The starting design is an 88-residue minibinder that rests its third and fourth helices, and the loop between them, on a mostly helical face of a STAS domain-containing protein from Acidithiobacillaceae. All structures and binding effects described here are computed, and none has been tested experimentally.

Target sequence: MPAEATWERDSGGGLLLCGDWRLRPLDQVLRRGAGSLLRQRWEYLSFTKVTALDSATLAFVLDWQSAQRALGSPAELRDPPQTLLDLAKLYGLTQLWQENIHA

Starting binder sequence: MTVKEIIEELKKAGNDVERNKELMNMLEERAREDVSKLKTLDEVEKYIVKALRQFIRIMGENPSESAEPLFGQLIEILAKLYREKAAQ

Co-folded model of the target and the binder:
Amino acid sequence: MPAEATWERDSGGGLLLCGDWRLRPLDQVLRRGAGSLLRQRWEYLSFTKVTALDSATLAFVLDWQSAQRALGSPAELRDPPQTLLDLAKLYGLTQLWQENIHA
Amino acid sequence: MTVKEIIEELKKAGNDVERNKELMNMLEERAREDVSKLKTLDEVEKYIVKALRQFIRIMGENPSESAEPLFGQLIEILAKLYREKAAQ
Repeated sequence: MPAEATWERDSGGGLLLCGDWRLRPLDQVLRRGAGSLLRQRWEYLSFTKVTALDSATLAFVLDWQSAQRALGSPAELRDPPQTLLDLAKLYGLTQLWQENIHA
Repeated sequence: MTVKEIIEELKKAGNDVERNKELMNMLEERAREDVSKLKTLDEVEKYIVKALRQFIRIMGENPSESAEPLFGQLIEILAKLYREKAAQ
């Protein structure tokens, strides 16, 4: 069965990532509708239904946060998985995230 | 070659270890040059996001086995440049 990335609008107005958000499924979901994910204002980004992630997921989070800041949104991350936080630390990205991480 | 053009060459190179190593060295050299011309950390952040987006778009379609590790290397390069700029 092919890996798949999907998303939902959470009841609180947040973006809920669902499924596999590694490089290939991420590219597929962005080709289908990056505008829905990046040009809308969201209250937060939630990872509770993410089943797999890699460095591409981290790149999407950075892109999403940059887009949200341009829209005047707080770019809040809710309950980021430890694996995502570990990747950010490994790559030395914590300075980019320091103002908007709420774990 | 621009960072985008180098990423296009990475796509063509597939799993060619020596060519990928050469291209990643060129990418770091060019990204360092590009970032050196930027004045603010906000500009560097936008540069990083653009480069990462380009990688996903170019490399994410039918990715080779090398694509994920090369993406990790790209992130590491760009994060290093951000940290160096922040320290200036």

On binder helix 3, V49, L52 and I56 cover a target surface that includes L62, A59 and L23, while E45 and R53 form salt bridges with target R69 and D63. The loop's E61 pairs with target R31. Helix 4 runs from target D54 and S55 to a patch formed by Y91, L93 and L96. Each mutant alters the binder and is compared with the reference, the best design so far.

## Mutant 1: along helix 4

E68→A/E76→L/A79→M is strongly disfavored by the calculation. L76 keeps the contact with target Y91, and M79 reaches target L96 as well as L93, but A68 gives up the hydrogen bond to target S55. That loss may outweigh the added packing.

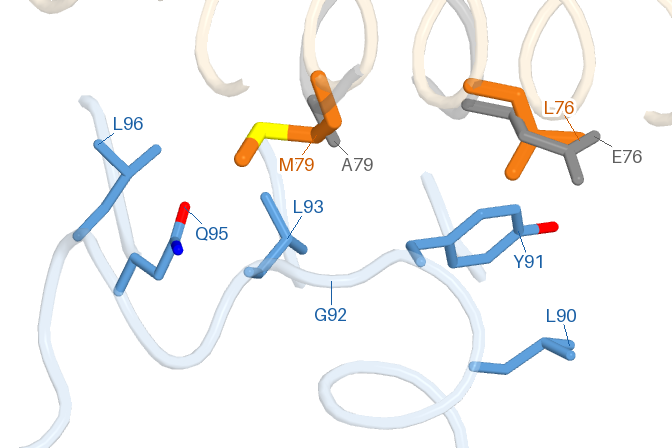
A79→M and E76→L near target Y91, L93 and L96, with old side chains gray, new ones orange and target residues blue. These views use one predicted model apiece and draw its polar contacts as dashes; the description keeps to bonds found in a majority of the models.

## Mutant 2: the middle of helix 3

With L52→M/R53→K/I56→V, predicted affinity falls sharply. The original residues touch target A59, D63 and the L23 region. Each substitution preserves chemical class, yet the mutant cannot be placed reliably, so the cause remains open.

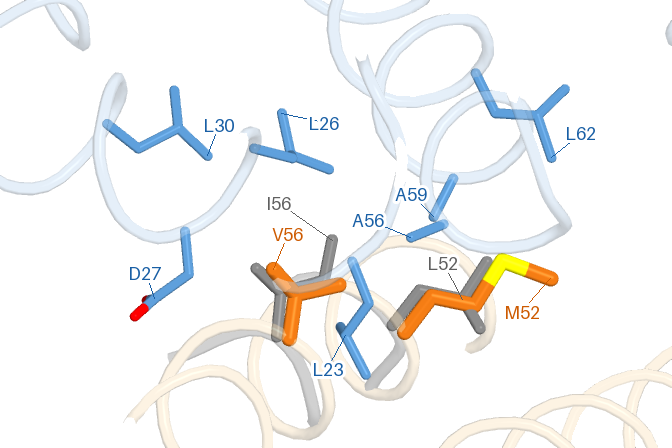
I56→V and L52→M beside target L23, L26 and A59.

## Mutant 3: positions 68 and 71

E68→M/F71→Y comes out far behind in the prediction. No dependable binding geometry emerges. Methionine cannot reproduce glutamate's hydrogen bond to target S55, and tyrosine adds a hydroxyl to a ring lying against target A56 and A59. Either could be costly.

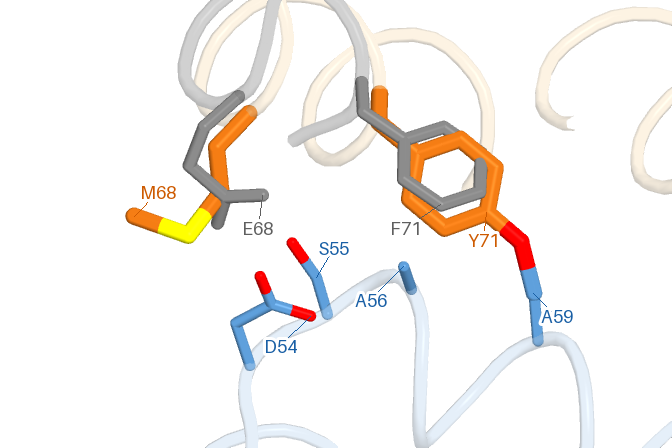
F71→Y and E68→M beside target D54, S55, A56 and A59.

## Mutant 4: positions 49 and 68

V49→F/E68→Q is computed to be highly unfavorable. Q68 retains the bond to target S55 and removes a negative charge beside target D54. F49 extends to target S66, while binder E45 loses contact with target L96, suggesting that the ring crowds its surroundings.

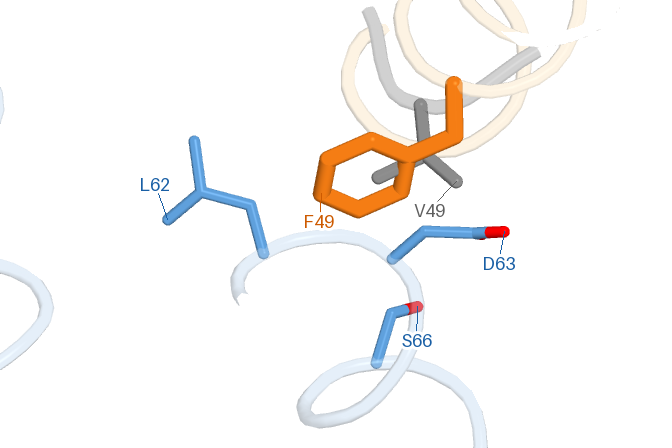
V49→F against target L62, D63 and S66.

## Mutant 5: positions 62 and 82

Predicted affinity falls with N62→A/Y82→F. Binder position 62 still only grazes target R24, and the ring at 82 still lies against target L96. The contacts do not explain the decline.

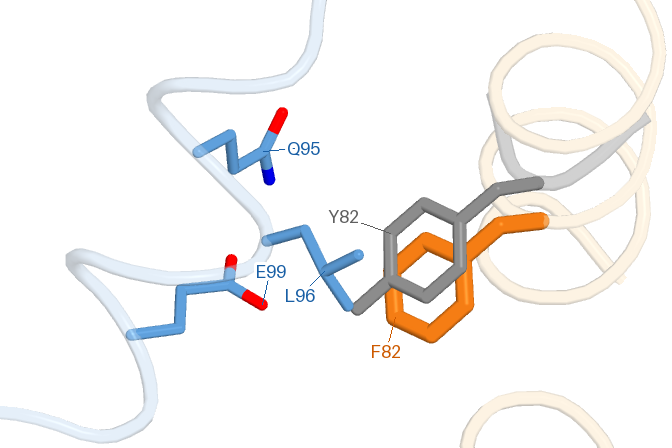
Y82→F near target Q95, L96 and E99.

## Mutant 6: positions 45 and 60

The calculation strongly disfavors E45→D/G60→R, and leaves its placement uncertain. The shorter aspartate may struggle to maintain the salt bridge with target R69. Arginine, meanwhile, introduces bulk and positive charge where glycine skims target L23, R24 and D27.

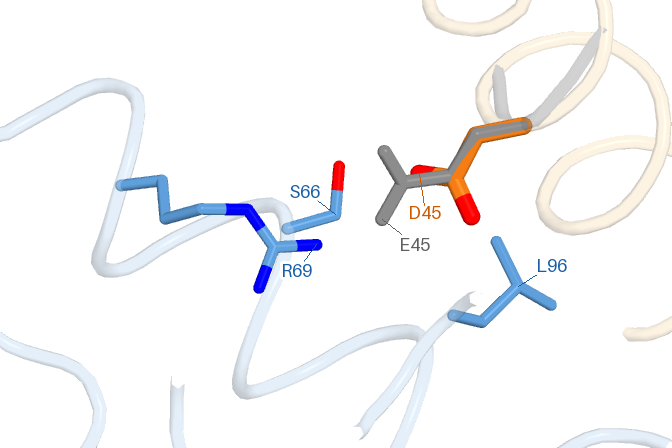
E45→D, overlaid on the reference pose, near target S66, R69 and L96.

## Mutant 7: positions 42 and 49

D42→E/V49→I comes out ahead in the prediction. Binder position 42 has no persistent target contact before or after. Isoleucine meets target L62 and D63 as valine does, and its extra carbon plausibly fills the space better without the bulk of a ring. Both substitutions enter the reference.

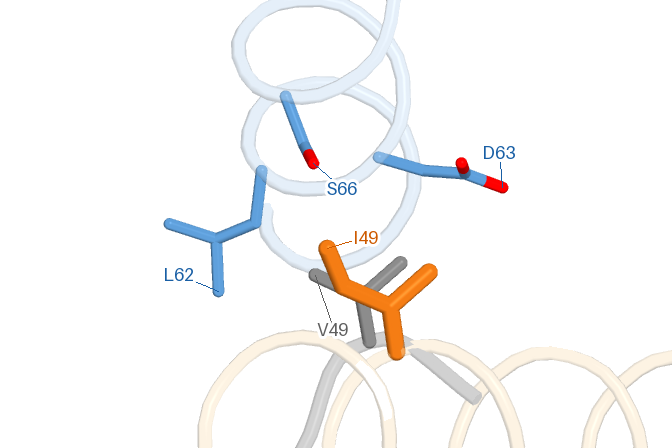
V49→I against target L62, D63 and S66.

## Mutant 8: positions 56 and 63

For I56→F/P63→A, predicted affinity falls steeply. F56 adds target L30 to its neighbors, and the backbone of A63 bonds to target R24. However, binder E61 loses its backbone hydrogen bond to target D27, and binder F71 trades target S55 for L23. The new contacts appear to come at the price of a shifted fit.

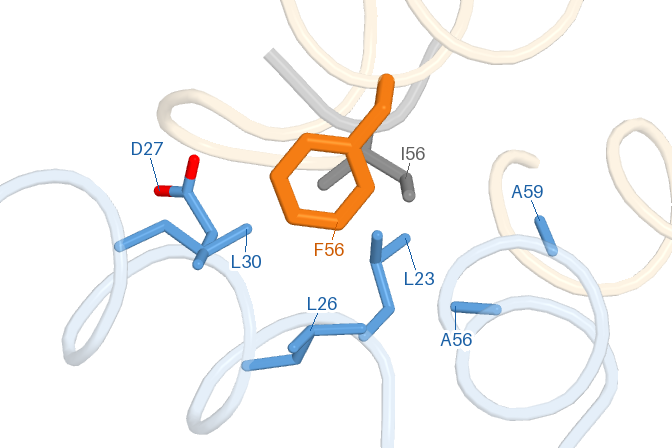
I56→F among target L23, L26, D27 and L30.

## Mutant 9: three glutamates

E61→I/E68→M/E76→R is heavily disfavored by the calculation. I61 touches target R31 but lacks the backbone bond to target D27. M68 lies against target L23, D54 and S55, while binder I75 loses S55. Because R76 retains target Y91, the other two substitutions are likelier causes, though neither is isolated.

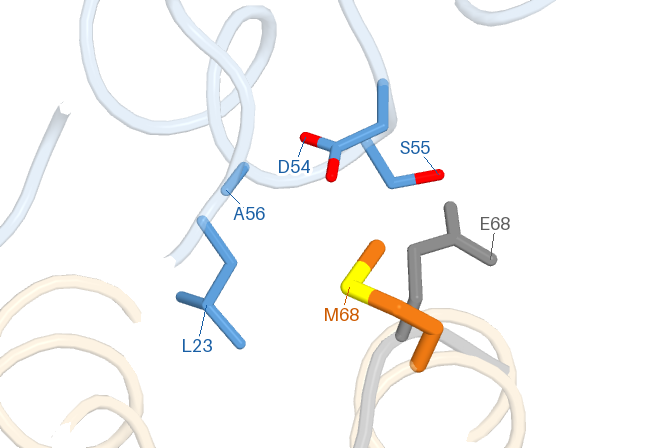
E68→M beside target L23, D54 and S55.

## Mutant 10: positions 52 and 75

L52→Q/I75→M comes out behind in the prediction. Q52 still meets target A59, whose methyl group offers a polar amide no bonding partner. M75 keeps target Y91 but exchanges S55 for L58. Either the added polarity or the altered packing could be responsible.

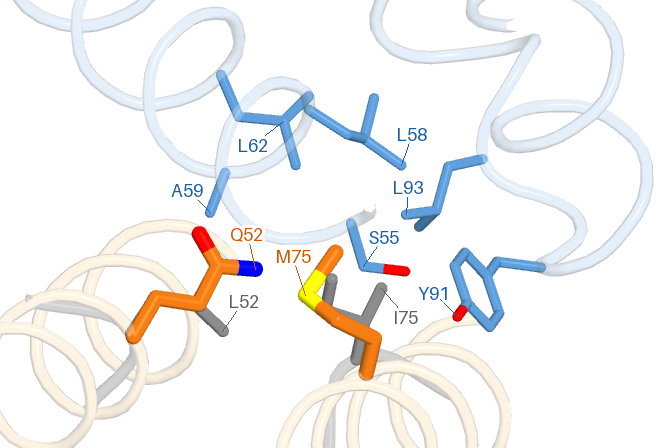
I75→M and L52→Q near target S55, L58, A59 and Y91.

## Mutant 11: positions 52 and 71

The pair L52→M/F71→Y is computed to be very unfavorable. M52 reaches target L62 in addition to A59, and Y71 retains target S55, A56 and A59. These contacts offer no clear explanation, although burying the tyrosine hydroxyl could carry a penalty.

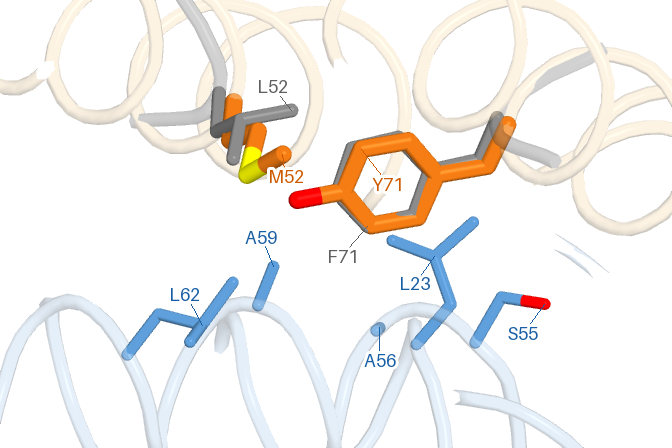
F71→Y and L52→M over target S55, A56, A59 and L62.

## Mutant 12: positions 25 and 76

Predicted affinity rises with N25→K/E76→K. Binder position 25 remains without a lasting target contact. K76 stays against target Y91, and neighboring I75 gains target L93. Lysine's long, positively charged chain may suit the aromatic ring, though the change in overall charge could also matter. Both lysines are carried forward.

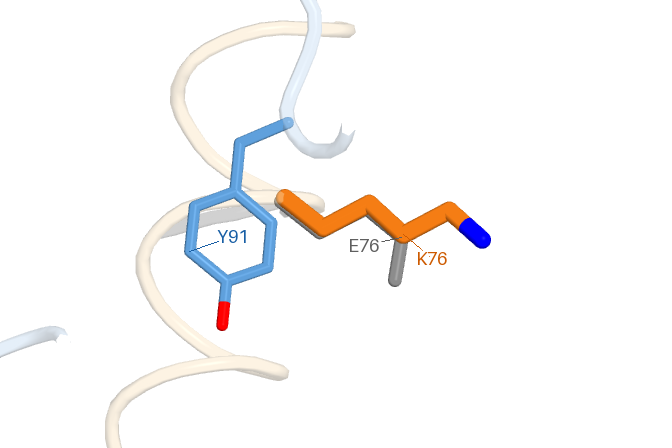
E76→K beside target Y91.

## Mutant 13: helix 3 and the loop

In the prediction, L52→K/I56→V/N62→M comes out far behind, with no trustworthy arrangement of the complex. Possible costs include a charge against target A59, a shorter side chain facing target L23, and removal of the asparagine that hydrogen-bonds to target R24 in the reference.

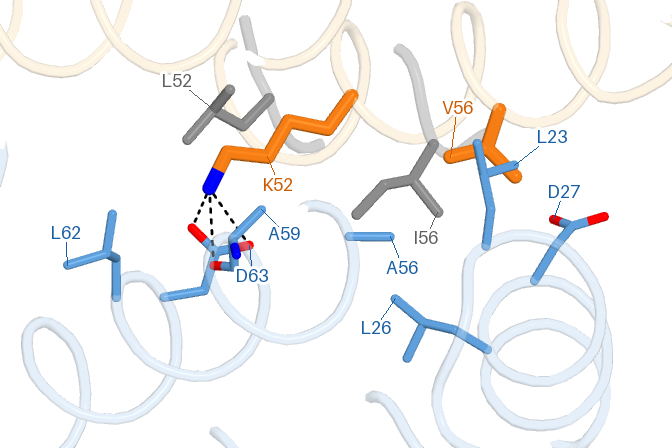
I56→V and L52→K near target L23, L26 and A59.

## Mutant 14: positions 53, 79 and 82

R53→K/A79→H/Y82→M brings a large fall in predicted affinity. K53 preserves the salt bridge to target D63, with less packing, and H79 still touches target L93. M82 no longer holds target L96, so the missing ring may contribute, as may histidine's bulk and polarity.

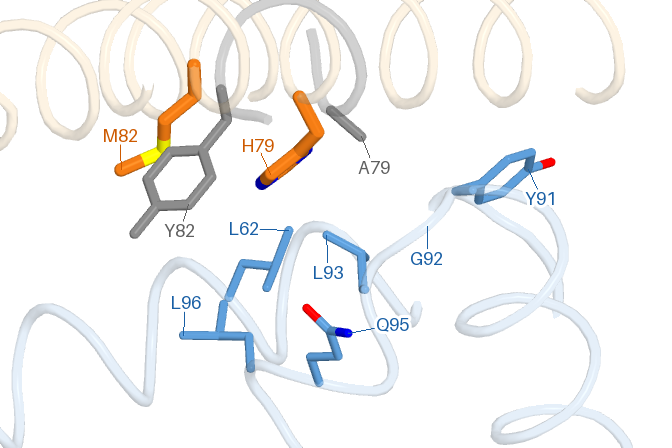
A79→H and Y82→M near target L93, Q95 and L96.

## Mutant 15: positions 71, 77 and 82

F71→L/I77→Y/Y82→F is favored by the calculation. L71 keeps target S55 and A56 but releases A59, F82 meets target Q95 as well as L96, and position 77 still makes no regular contact. Binder I56, E61 and P63 gain packing against target A56, R31 and L23, respectively. The smaller leucine may let this region settle closer, though the effects cannot be separated. All three substitutions join the reference.

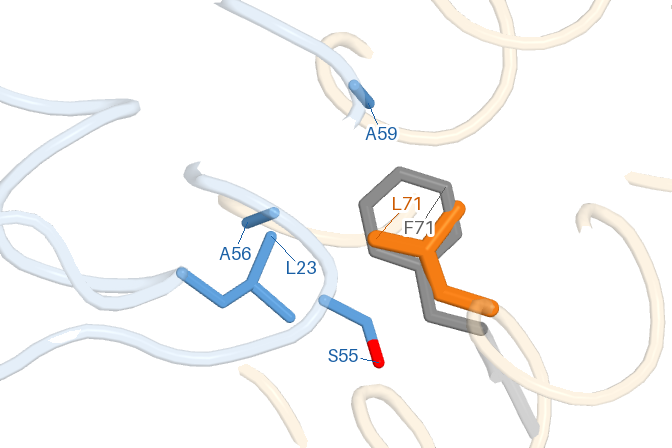
F71→L among target L23, S55, A56 and A59.

## Mutant 16: helix 2 and the loop

R19→K/R32→K/E61→R leaves predicted affinity essentially unchanged. Neither helix 2 position engages the target consistently. R61 replaces the salt bridge to target R31 with a like-charge pairing, yet keeps its packing there and its backbone bond to target D27. The salt bridge therefore seems dispensable. The reference is retained.

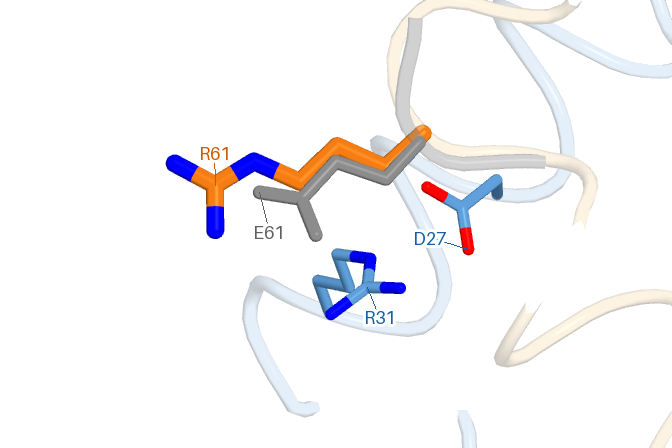
E61→R beside target D27 and R31.

## What the target asks of a binder

The best design is mutant 15, which carries N25→K/D42→E/V49→I/F71→L/E76→K/I77→Y/Y82→F. It comes out far ahead of the start in the prediction, with a confidently modeled interface.

Final binder sequence: MTVKEIIEELKKAGNDVERNKELMKMLEERAREDVSKLKTLEEVEKYIIKALRQFIRIMGENPSESAEPLLGQLIKYLAKLFREKAAQ

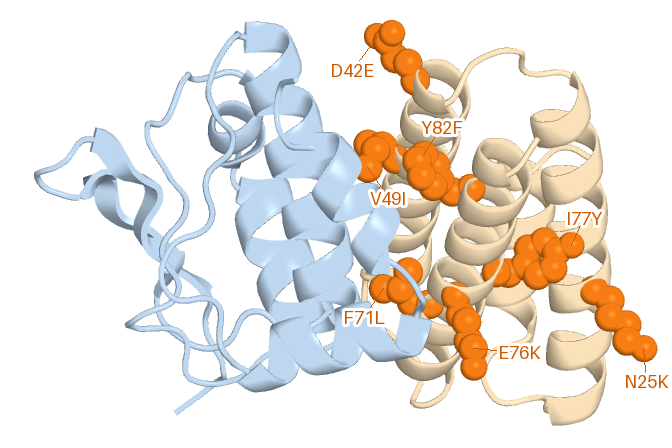
The final complex, with the target pale blue, the binder pale orange and side chains that differ from the start as orange spheres.

The predictions favor a core of medium-sized aliphatic side chains: binder I49 on target L62, L52 on target A59, I56 on target L23, and L71 and I75 around target S55. Farther along helix 4, they favor lysine at 76 beside target Y91, a small residue at 79 on target L93, and a ring at 82 on target L96.

Polar contacts frame this core. Binder E45 and R53 pair with target R69 and D63, the backbone at 61 bonds to target D27, and R83 bonds to the backbone of target G92. Binder E68 bonds to target S55 and appears worth keeping despite the nearby target D54.

The predictions discourage rings at binder positions 49 and 56, valine at 56, methionine or polar residues at 52, and tyrosine at 71. Each appears only alongside other substitutions, so these cautions are inferences. Across the mutants, additional contacts alone do not reliably raise predicted affinity, and side chains sized to the existing fit seem to serve better.